# Fitting an antibody to a PDZ domain of Disks large homolog 1

A site that mixes hydrocarbon side chains, exposed backbone and charged groups poses a chemical problem: a binder has to cover the greasy surface while finding partners for the polar groups it takes out of water. Here the site lay on a PDZ domain of human Disks large homolog 1, and the binder was an antibody Fv. All structures and outcomes below came from computed predictions, and none was measured.

Target sequence: EITLERGNSGLGFSIAGGTDNPHIGDDSSIFITKIITGGAAAQDGRLRVNDCILRVNEVDVRDVTHSKAVEALKEAGSIVRLYVKRR

Starting design: VH: QVQLVQSGAEVKKPGSSVKVSCKASGYTFTSYYMSWVRQAPGQGLEWIGGIATDNGKANYNAKFQGRVTITVDKSTTTAYMELSSLRSEDTAVYFCAREDSDFEGPAMDVWGQGTTVTVSS VL: DIQMTQSPSSLSASVGDRVTITCKASQSIIFHLAWYQQKPGKAPKFLIYAASKRASGVPDRFSGSGSGTDFTLTISSLQPEDFATYFCQQDLDDPYTFGQGTKLEIK

A model of the two together, with the target as the first chain:
């Protein structure tokens, strides 16, 4: 579990996946594709490319569409708790 | 209205420096990353570097490392790009562009009008 | 660096034609691909992000597709105002890189 404090520039990572966008053998997981230099995730240092996001604050994103995962991350507020699994 | 307004055209001699400004308005400046891109006459687009506007941490295309400095002034919502040791091949239009740093990847969704920099003896 | 290669470098087409421009990445960029339109003397205009999503205000005759390394921009019914140069850009990895451009001329 990783807790990030959202800076004004956002959390500083990108995601792929979702039930409508499986990329690896029907795996619909939401996973990190990029960690942006200078962003909150980079400064925290614990997230890595290919980590799977399982939950955002109170929202389960294990089995959701890509856009639902994006919505959960955008609506999470300034303190964002990410429950992640390393692949 | 989201807008990026850049400083005016510059004519420079080889070996000198240029500093281009990019004034942002119509949005929360520190919520977006800012990139600089150039385009030589009749050529394609080349990313120079970018900066996280909330903390001032810049990253650069290695091609320009050592010659470029990207900075921001949060109080005036202005980004700057300074390129030193100018050569004739640095003649180009220089653009600032706002990056939407949302979770589907940064895309340069708003661009400044461009600043022409001409390097000639 | 991830290299972006566009095809064709230029083409001519008539109003009403369906036009397809391709962009190939030197390695997988998943869906981290944007398309831009640039008219002479102007800044690039943002068209497509995440390979297939239209930016606000972009007509639905513009569509993007693809994932991994192979991407396409399609204009389903070419209009006179679509005369421009089109660029793809990967935004997965630094340095961000652009295709060399495709100049679309309308007859």
């Amino acid at each position: 579990e990783i807790t990030l404090e959202r800076g004004n520039s956002g959390l500083g990572f990108s995601i792929a996946g979702g039930t409508d966008n499986p990329h690896i053998g029907d795996d619909s997981s939401i996973f990190i594709t990029k960690i942006i230099t200078g962003g909150a995730a980079a400064q925290d240092g614990r997230l890595r490319v290919n980590d799977c996001i399982l939950r955002v604050n109170e929202v389960d994103v294990r089995d959701v569409t890509h856009s639902k995962a994006v919505e959960a991350l955008k609506e999470a507020g300034s303190i964002v708790r990410l429950y992640v699994k390393r692949r | 209205q989201v807008q990026l307004v850049q400083s005016g055209a510059e004519v420079k001699k080889p070996g000198s420096s240029v500093k281009v400004s990019c004034k942002a308005s119509g949005y929360t400046f520190t919520s977006y990353y800012m990139s600089w891109v150039r385009q030589a006459p009749g050529q394609g687009l080349e990313w120079i570097g970018g900066i996280a506007t909330d903390n001032g941490k810049a990253n650069y295309n290695a091609k320009f490392q050592g010659r470029v400095t990207i900075t921001v002034d949060k109080s005036t919502t202005t980004a700057y790009m300074e390129l030193s040791s100018l050569r004739s091949e640095d003649t180009a239009v220089y653009f600032c562009a706002r990056e939407d740093s949302d979770f589907e990847g940064p895309a340069m969704d708003v661009w400044g009008q461009g600043t022409t920099v001409t390097v000639s003896s | 660096d991830i290299q972006m290669t566009q095809s064709p470098s230029s083409l001519s087409a008539s109003v009403g034609d369906r036009v397809t421009i391709t962009c190939k990445a030197s390695q997988s960029i998943i869906f981290h691909l944007a398309w831009y339109q640039q008219k002479p003397g102007k800044a690039p205009k943002f068209l497509i992000y995440a390979a297939s999503k239209r930016a606000s205000g972009v007509p639905d005759r513009f569509s993007g597709s693809g994932s991994g390394t192979d991407f396409t921009l399609t204009i389903s019914s070419l209009q006179p105002e679509d005369f421009a140069t089109y660029f793809c850009q990967q935004d997965l990895d630094d340095p961000y890189t652009f295709g060399q451009g495709t100049k679309l001329e309308i007859k």

Antibody residues are marked HC (heavy chain) or LC (light chain) and numbered sequentially along each chain; unmarked residues belong to the target. Each mutant was built on, and compared with, the working design, meaning the best one so far.

## 1. HC S31K and HC F103E

HC S31, in CDR-H1, hydrogen-bonded to the backbone of target N8. HC F103, in CDR-H3, lay against L11, F13, I15, L73 and K74 and made a backbone hydrogen bond with I15.

The modelled interface held about level, and the mutant was set aside. The glutamate kept the I15 bond and L73 contact and formed salt bridges with R6 and K74, while the new lysine bonded to S9 through its backbone. Charge pairing may have offset the lost hydrophobic packing.

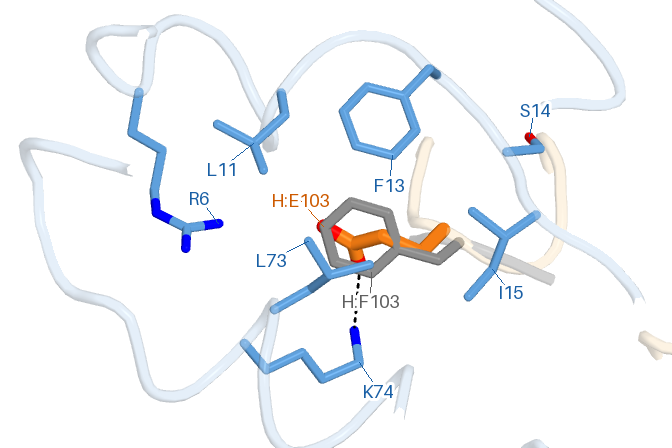
HC F103E, with the old side chain gray, the new one orange, and target residues including R6, F13, L73 and K74 blue. Only one of the repeated predictions is pictured each time, with dashes for its possible hydrogen bonds; the text goes by what most predictions agree on, which may be fewer bonds.

## 2. HC T30Q, HC Y33L, HC D54E and HC E104H

HC T30 hydrogen-bonded to target N8 and S9, HC Y33 rested on I36, and HC D54 bonded to S9. HC E104 bonded to H66 and touched V70.

These replacements left the modelled interface essentially unchanged and were not kept. The mutant could not be placed reliably, so contacts offered no explanation.

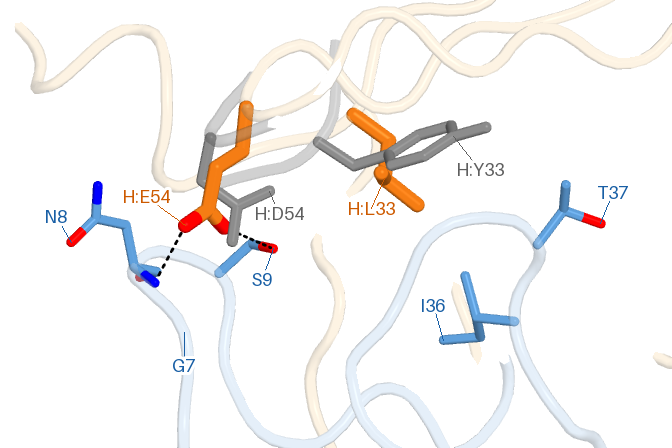
HC D54E and HC Y33L near target N8, S9, I36 and T37.

## 3. HC A52L and HC F103D

HC A52, in CDR-H2, sat against target G38, and HC F103 occupied the hydrophobic patch around F13 and L73.

The modelled interface deteriorated, and no trustworthy pose emerged. Aspartate may have been too short for the salt bridges that glutamate had made, or leucine may have crowded G38.

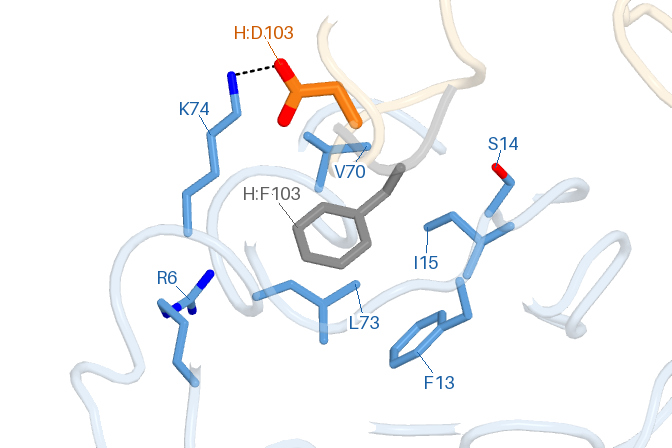
HC F103D among target R6, F13, I15, L73 and K74.

## 4. HC S31K and HC D54L

Both original side chains hydrogen-bonded to one target loop, HC S31 at the N8 backbone and HC D54 at S9.

Little changed in the modelled interface, so the working design stood. The new contacts were uncertain, but leucine's side chain cannot hydrogen-bond, which suggested that the aspartate's bond was dispensable.

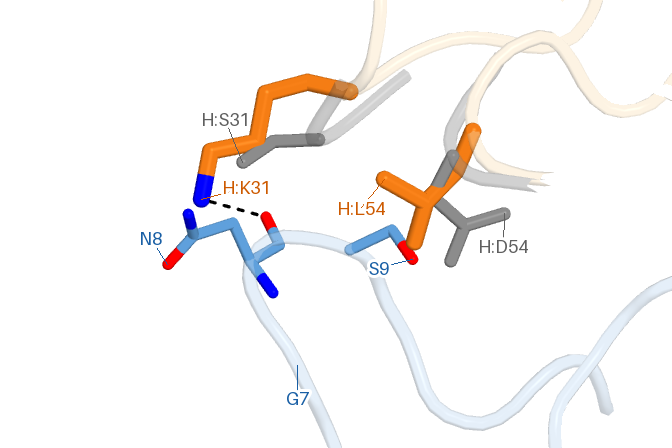
HC S31K and HC D54L beside target G7, N8 and S9.

## 5. HC T30S and HC S31H

HC T30 leaned on target N8 and bonded to both N8 and S9, while HC S31 bonded to the N8 backbone.

The modelled interface stayed about the same, and neither replacement was adopted. Although no dependable pose was obtained, the result hinted that these CDR-H1 positions accepted varied polar side chains.

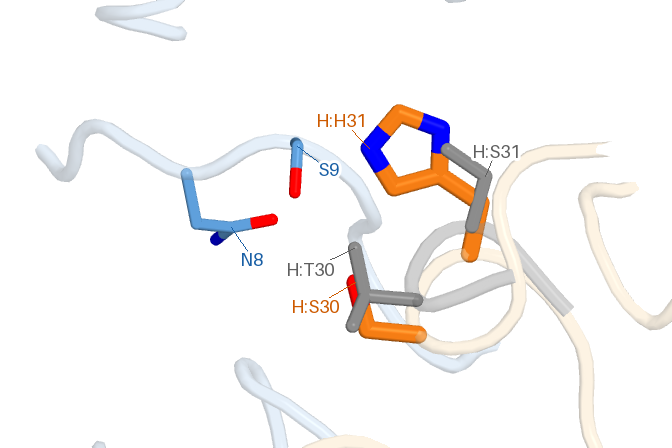
HC S31H and HC T30S beside target N8 and S9.

## 6. HC S31T, HC D102E, HC F103I and LC I30L

HC S31 bonded to target N8, HC D102 formed a salt bridge with K74, and HC F103 covered the hydrophobic patch. LC I30, in CDR-L1, touched T33.

This mutant's modelled interface deteriorated, and its pose was unresolved. Each replacement preserved broad chemical character, so shape probably mattered. Branched isoleucine may have substituted poorly for a flat ring, though that replacement was not isolated.

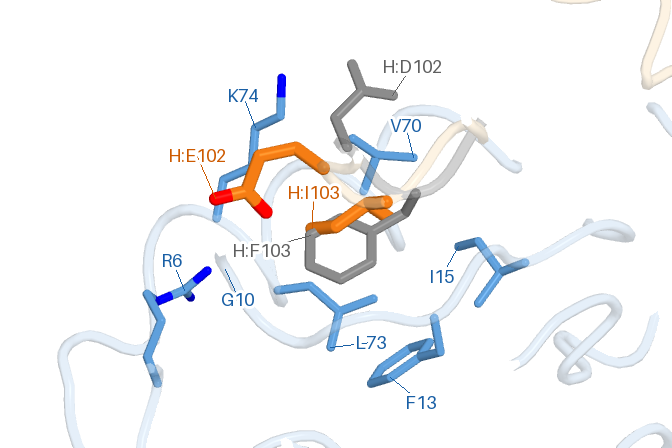
HC F103I and HC D102E with target R6, F13, I15, L73 and K74.

## 7. HC K57I and HC A58T

In CDR-H2, HC K57 lay across target T37 and G38, whereas HC A58 had no consistent partner.

The modelled interface improved, and this mutant became the working design. Isoleucine rested on G38, threonine grazed T37, and HC D54 gained contact with N8. Glycine leaves its backbone exposed, and a compact nonpolar side chain may have covered it better than a flexible, charged lysine, although either replacement could have contributed.

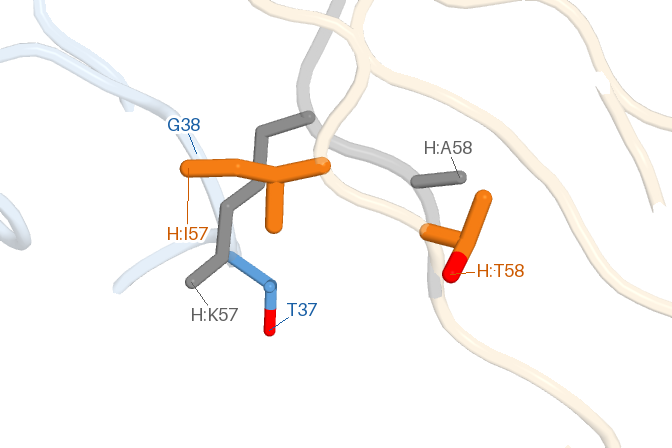
HC K57I and HC A58T against target T37 and G38.

## 8. HC A52G and HC D102V

HC A52 touched target G38. In the current working design, HC D102 no longer held any steady contact.

With this pair, the modelled interface deteriorated. Glycine lost G38, while valine met G12, F13, S14 and I36 and made backbone hydrogen bonds with S14. Elsewhere HC E104 left V70 and HC D54 left N8. Such losses may have outweighed the gains, a reminder that added contacts need not make a better fit.

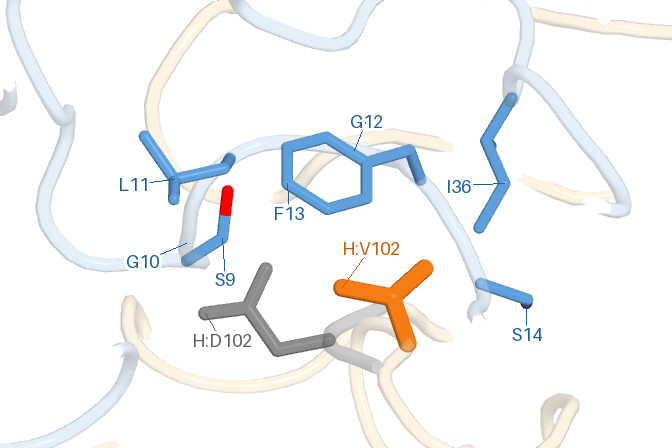
HC D102V near target G12, F13, S14 and I36.

## 9. HC S101Q, HC D102T and LC F31H

HC S101 hydrogen-bonded to the backbone of target S9, HC D102 lacked a steady partner, and LC F31 lay against A16 and H66.

Together the replacements improved the modelled interface, and all were carried forward. Glutamine reached I36, the threonine's backbone bonded to S14, and histidine kept A16 but not H66. LC H32 also gained contact with K34. CDR-H3 may have settled better along the target strand, but backbone bonding to S14 alone was an unlikely explanation, since valine had made it too.

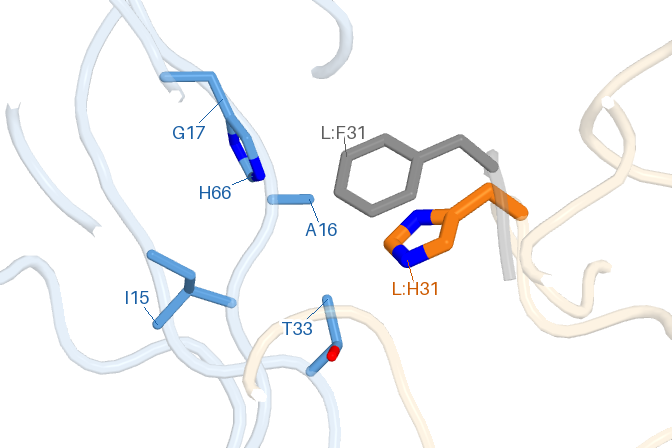
LC F31H with target A16, T33 and H66.

## 10. HC Y33G and HC G56S

HC Y33 now touched target S9 and I36 and hydrogen-bonded to the G39 backbone. HC G56 made no regular contact.

The modelled interface deteriorated sharply. The new glycine only brushed N8, the serine found no partner, and CDR-H3 lost contacts with I36, S14 and V70. Removing the whole side chain may have left a gap and loosened the neighbouring loops.

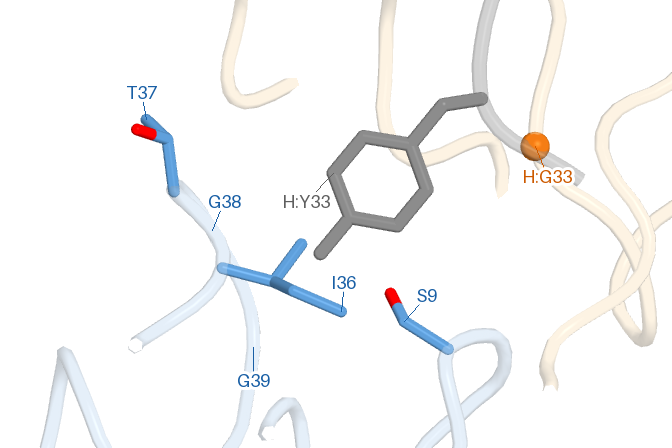
HC Y33G facing target S9, I36 and G39.

## 11. HC T30Y, HC N55Q, HC E104L and LC D94W

HC T30 skimmed target N8 and S9, HC N55 hydrogen-bonded to the G38 backbone, and HC E104 bonded to H66. LC D94, in CDR-L3, formed a salt bridge with K74.

A large deterioration of the modelled interface followed, with no reliable placement of the antibody. Disturbing several polar pairings while adding bulky rings was a plausible cause, but no single replacement could be blamed.

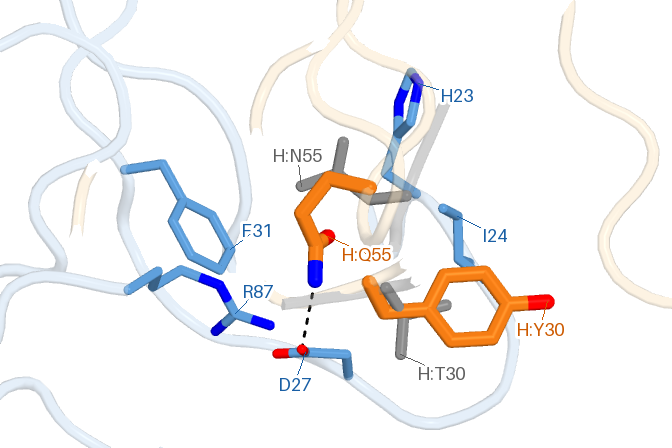
HC N55Q and HC T30Y, with the old binder laid onto the new pose, near target H23, I24, D27, F31 and R87.

## 12. HC G56S, HC P106L, HC A107F and LC A55G

HC P106, in CDR-H3, rested against target K34. The other positions, including LC A55 in CDR-L2, had no lasting contact with the target.

The modelled interface improved, and all four replacements entered the working design. Leucine stayed on K34, and LC Y96 took over from LC H32 in packing against it. The other new residues still lacked steady contacts, and HC G105 lost its bond to S14. Releasing proline's backbone constraint may have reshaped the loop, but the contacts did not clearly explain the gain.

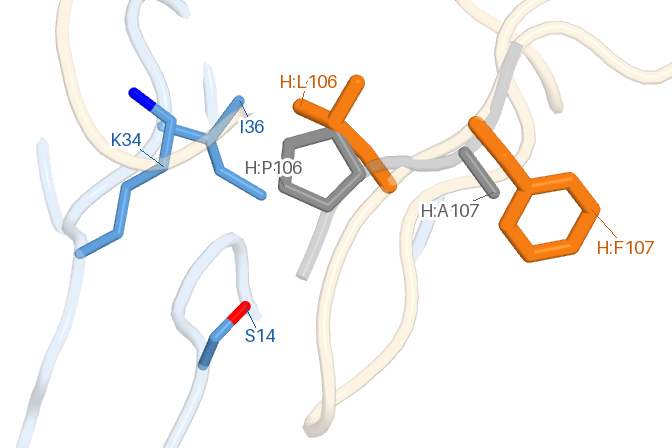
HC P106L and HC A107F near target S14, K34 and I36.

## 13. HC M34I, HC N55S, HC I57R and LC I30Y

HC M34 had no steady partner, HC N55 bonded to the backbone of target G38, and HC I57 covered G38 and Q43. LC I30 touched target F31 and T33.

Here the modelled interface deteriorated. Tyrosine added contacts with A16 and H23, and arginine hydrogen-bonded to Q43, but serine scarcely reached G38. LC L92 and LC D94 also lost their bonds to K34. Serine may have been too short to do the asparagine's job.

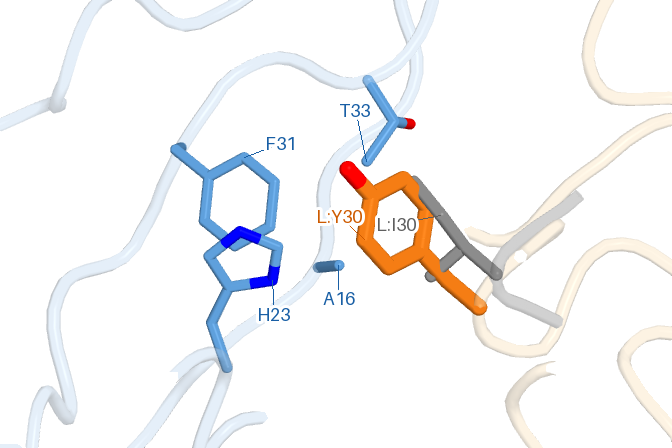
LC I30Y among target A16, H23, F31 and T33.

## 14. HC Y32D, HC N55I and HC F103N

HC Y32 lightly touched target S9, and HC N55 bonded to G38. HC F103 nestled among L11, F13, V70, L73 and K74.

The modelled interface deteriorated severely. Aspartate and isoleucine made only glancing contacts. The new asparagine kept the I15 backbone bond and bonded to the F13 backbone, but the ring's packing was gone. Unlike glutamate earlier, it offered no salt bridges in exchange, and losing the G38 bond probably added to the cost.

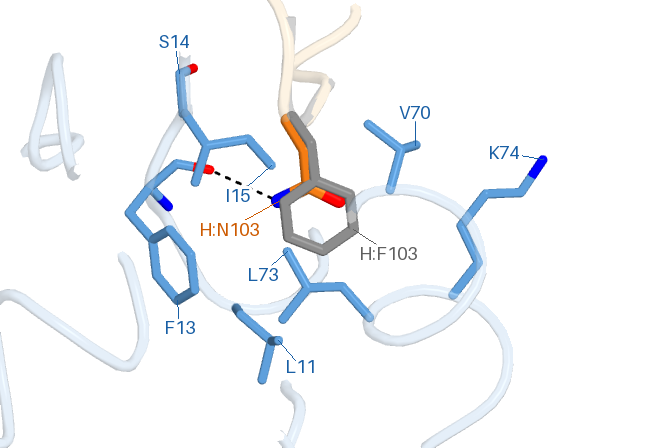
HC F103N surrounded by target L11, F13, I15, V70, L73 and K74.

## 15. HC Y33S, HC D100S and LC H31Q

HC Y33 lay on target S9 and I36 and bonded to the backbones of T37 and G39. HC D100 had no stable contact, and LC H31 touched A16.

The modelled interface was about as good as before, and the working design was retained. Neither serine engaged the target, and the LC D94 salt bridge disappeared. Glutamine's new hydrogen bond to the I15 backbone may have compensated, along with renewed contact between HC A52 and G38.

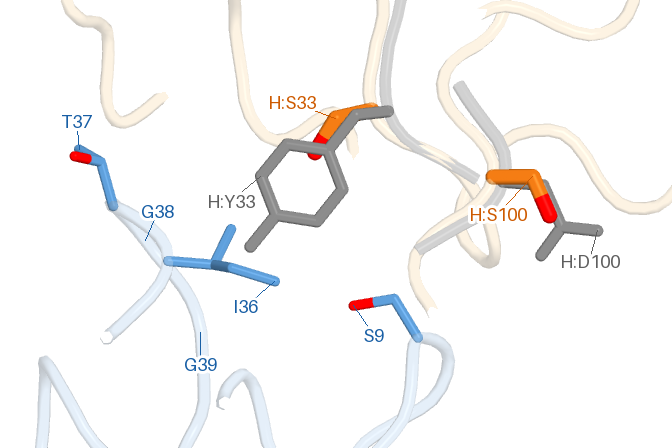
HC Y33S and HC D100S near target S9, I36, T37 and G39.

## 16. HC Y33H, HC A52G and HC T102S

HC Y33 spanned target S9 and the loop from I36 to G39, HC A52 grazed G38, and the HC T102 backbone bonded to S14.

No clear change appeared in the modelled interface, and the mutant was not kept. Histidine hydrogen-bonded to S9, glycine had no steady contact, and serine preserved the S14 bond, probably because that bond relied on the binder's main chain. The LC D94 salt bridge was again lost.

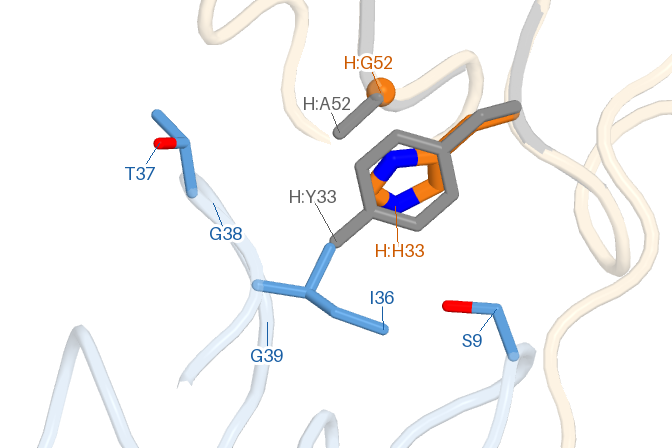
HC Y33H and HC A52G beside target S9, I36 and G38.

## 17. HC Y33S, HC N59L and LC L92W

HC Y33 bridged the same target loops, and HC N59 rested on T37. LC L92 touched T33 and bonded through its backbone to K34.

The modelled interface deteriorated greatly, leaving no credible pose. Because HC Y33S had been tolerated in other company, suspicion fell on the remaining replacements or the combination. Tryptophan may have been too large for the space beside T33.

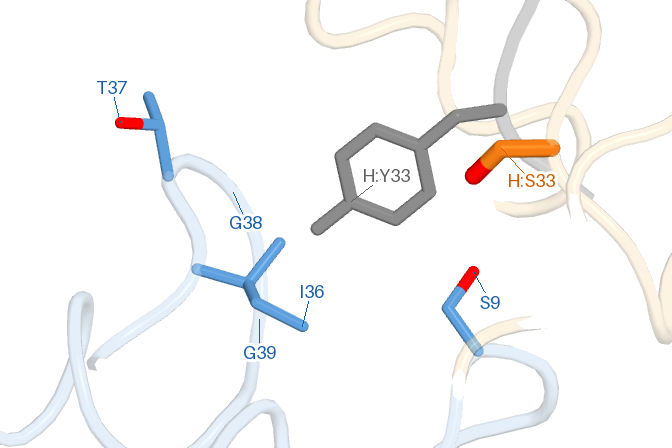
HC Y33S with target S9, I36, T37, G38 and G39.

## The resulting design

Mutant 12 was the best overall. It carried HC G56S, HC K57I, HC A58T, HC S101Q, HC D102T, HC P106L, HC A107F, LC F31H and LC A55G. Its modelled interface was greatly improved over the start and was predicted with moderate confidence.

Final design: VH: QVQLVQSGAEVKKPGSSVKVSCKASGYTFTSYYMSWVRQAPGQGLEWIGGIATDNSITNYNAKFQGRVTITVDKSTTTAYMELSSLRSEDTAVYFCAREDQTFEGLFMDVWGQGTTVTVSS VL: DIQMTQSPSSLSASVGDRVTITCKASQSIIHHLAWYQQKPGKAPKFLIYAASKRGSGVPDRFSGSGSGTDFTLTISSLQPEDFATYFCQQDLDDPYTFGQGTKLEIK

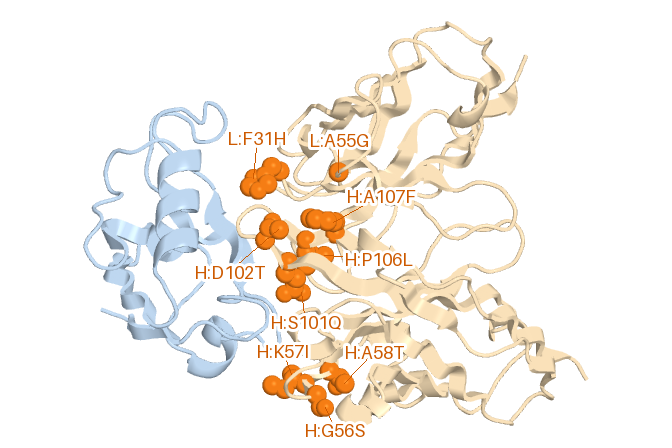
The whole final complex, with the target pale blue, the binder pale orange and side chains that differ from the start as orange spheres.

## What this target wanted from a binder

The predictions favored a CDR-H3 that combined packing with backbone bonding. HC F103 put an aromatic ring on the hydrophobic patch and paired with target I15, HC T102 bonded to S14, and HC E104 supplied a polar partner for H66. At the loop from I36 to G39, they favored a hydrogen-bonding amide at HC N55 and uncharged packing from HC I57 and HC Q101. Around T33 and K34, they favored medium-sized aliphatic side chains at LC I30, LC L92 and HC L106, supported by hydrogen bonds from LC H32 and LC Y96.

Since replacements always came in groups, the warnings remained inferences. The predictions disfavored aspartate, asparagine or isoleucine in place of HC F103; only the glutamate mutant, with its salt bridges, broke even. Every mutant that replaced HC N55 or put tryptophan into CDR-L3 fared worse, as did the one with glycine in place of HC Y33. They left more freedom at HC T30, HC S31 and HC D54, and allowed the LC D94 salt bridge to lapse in mutants that kept both HC N55 and HC F103.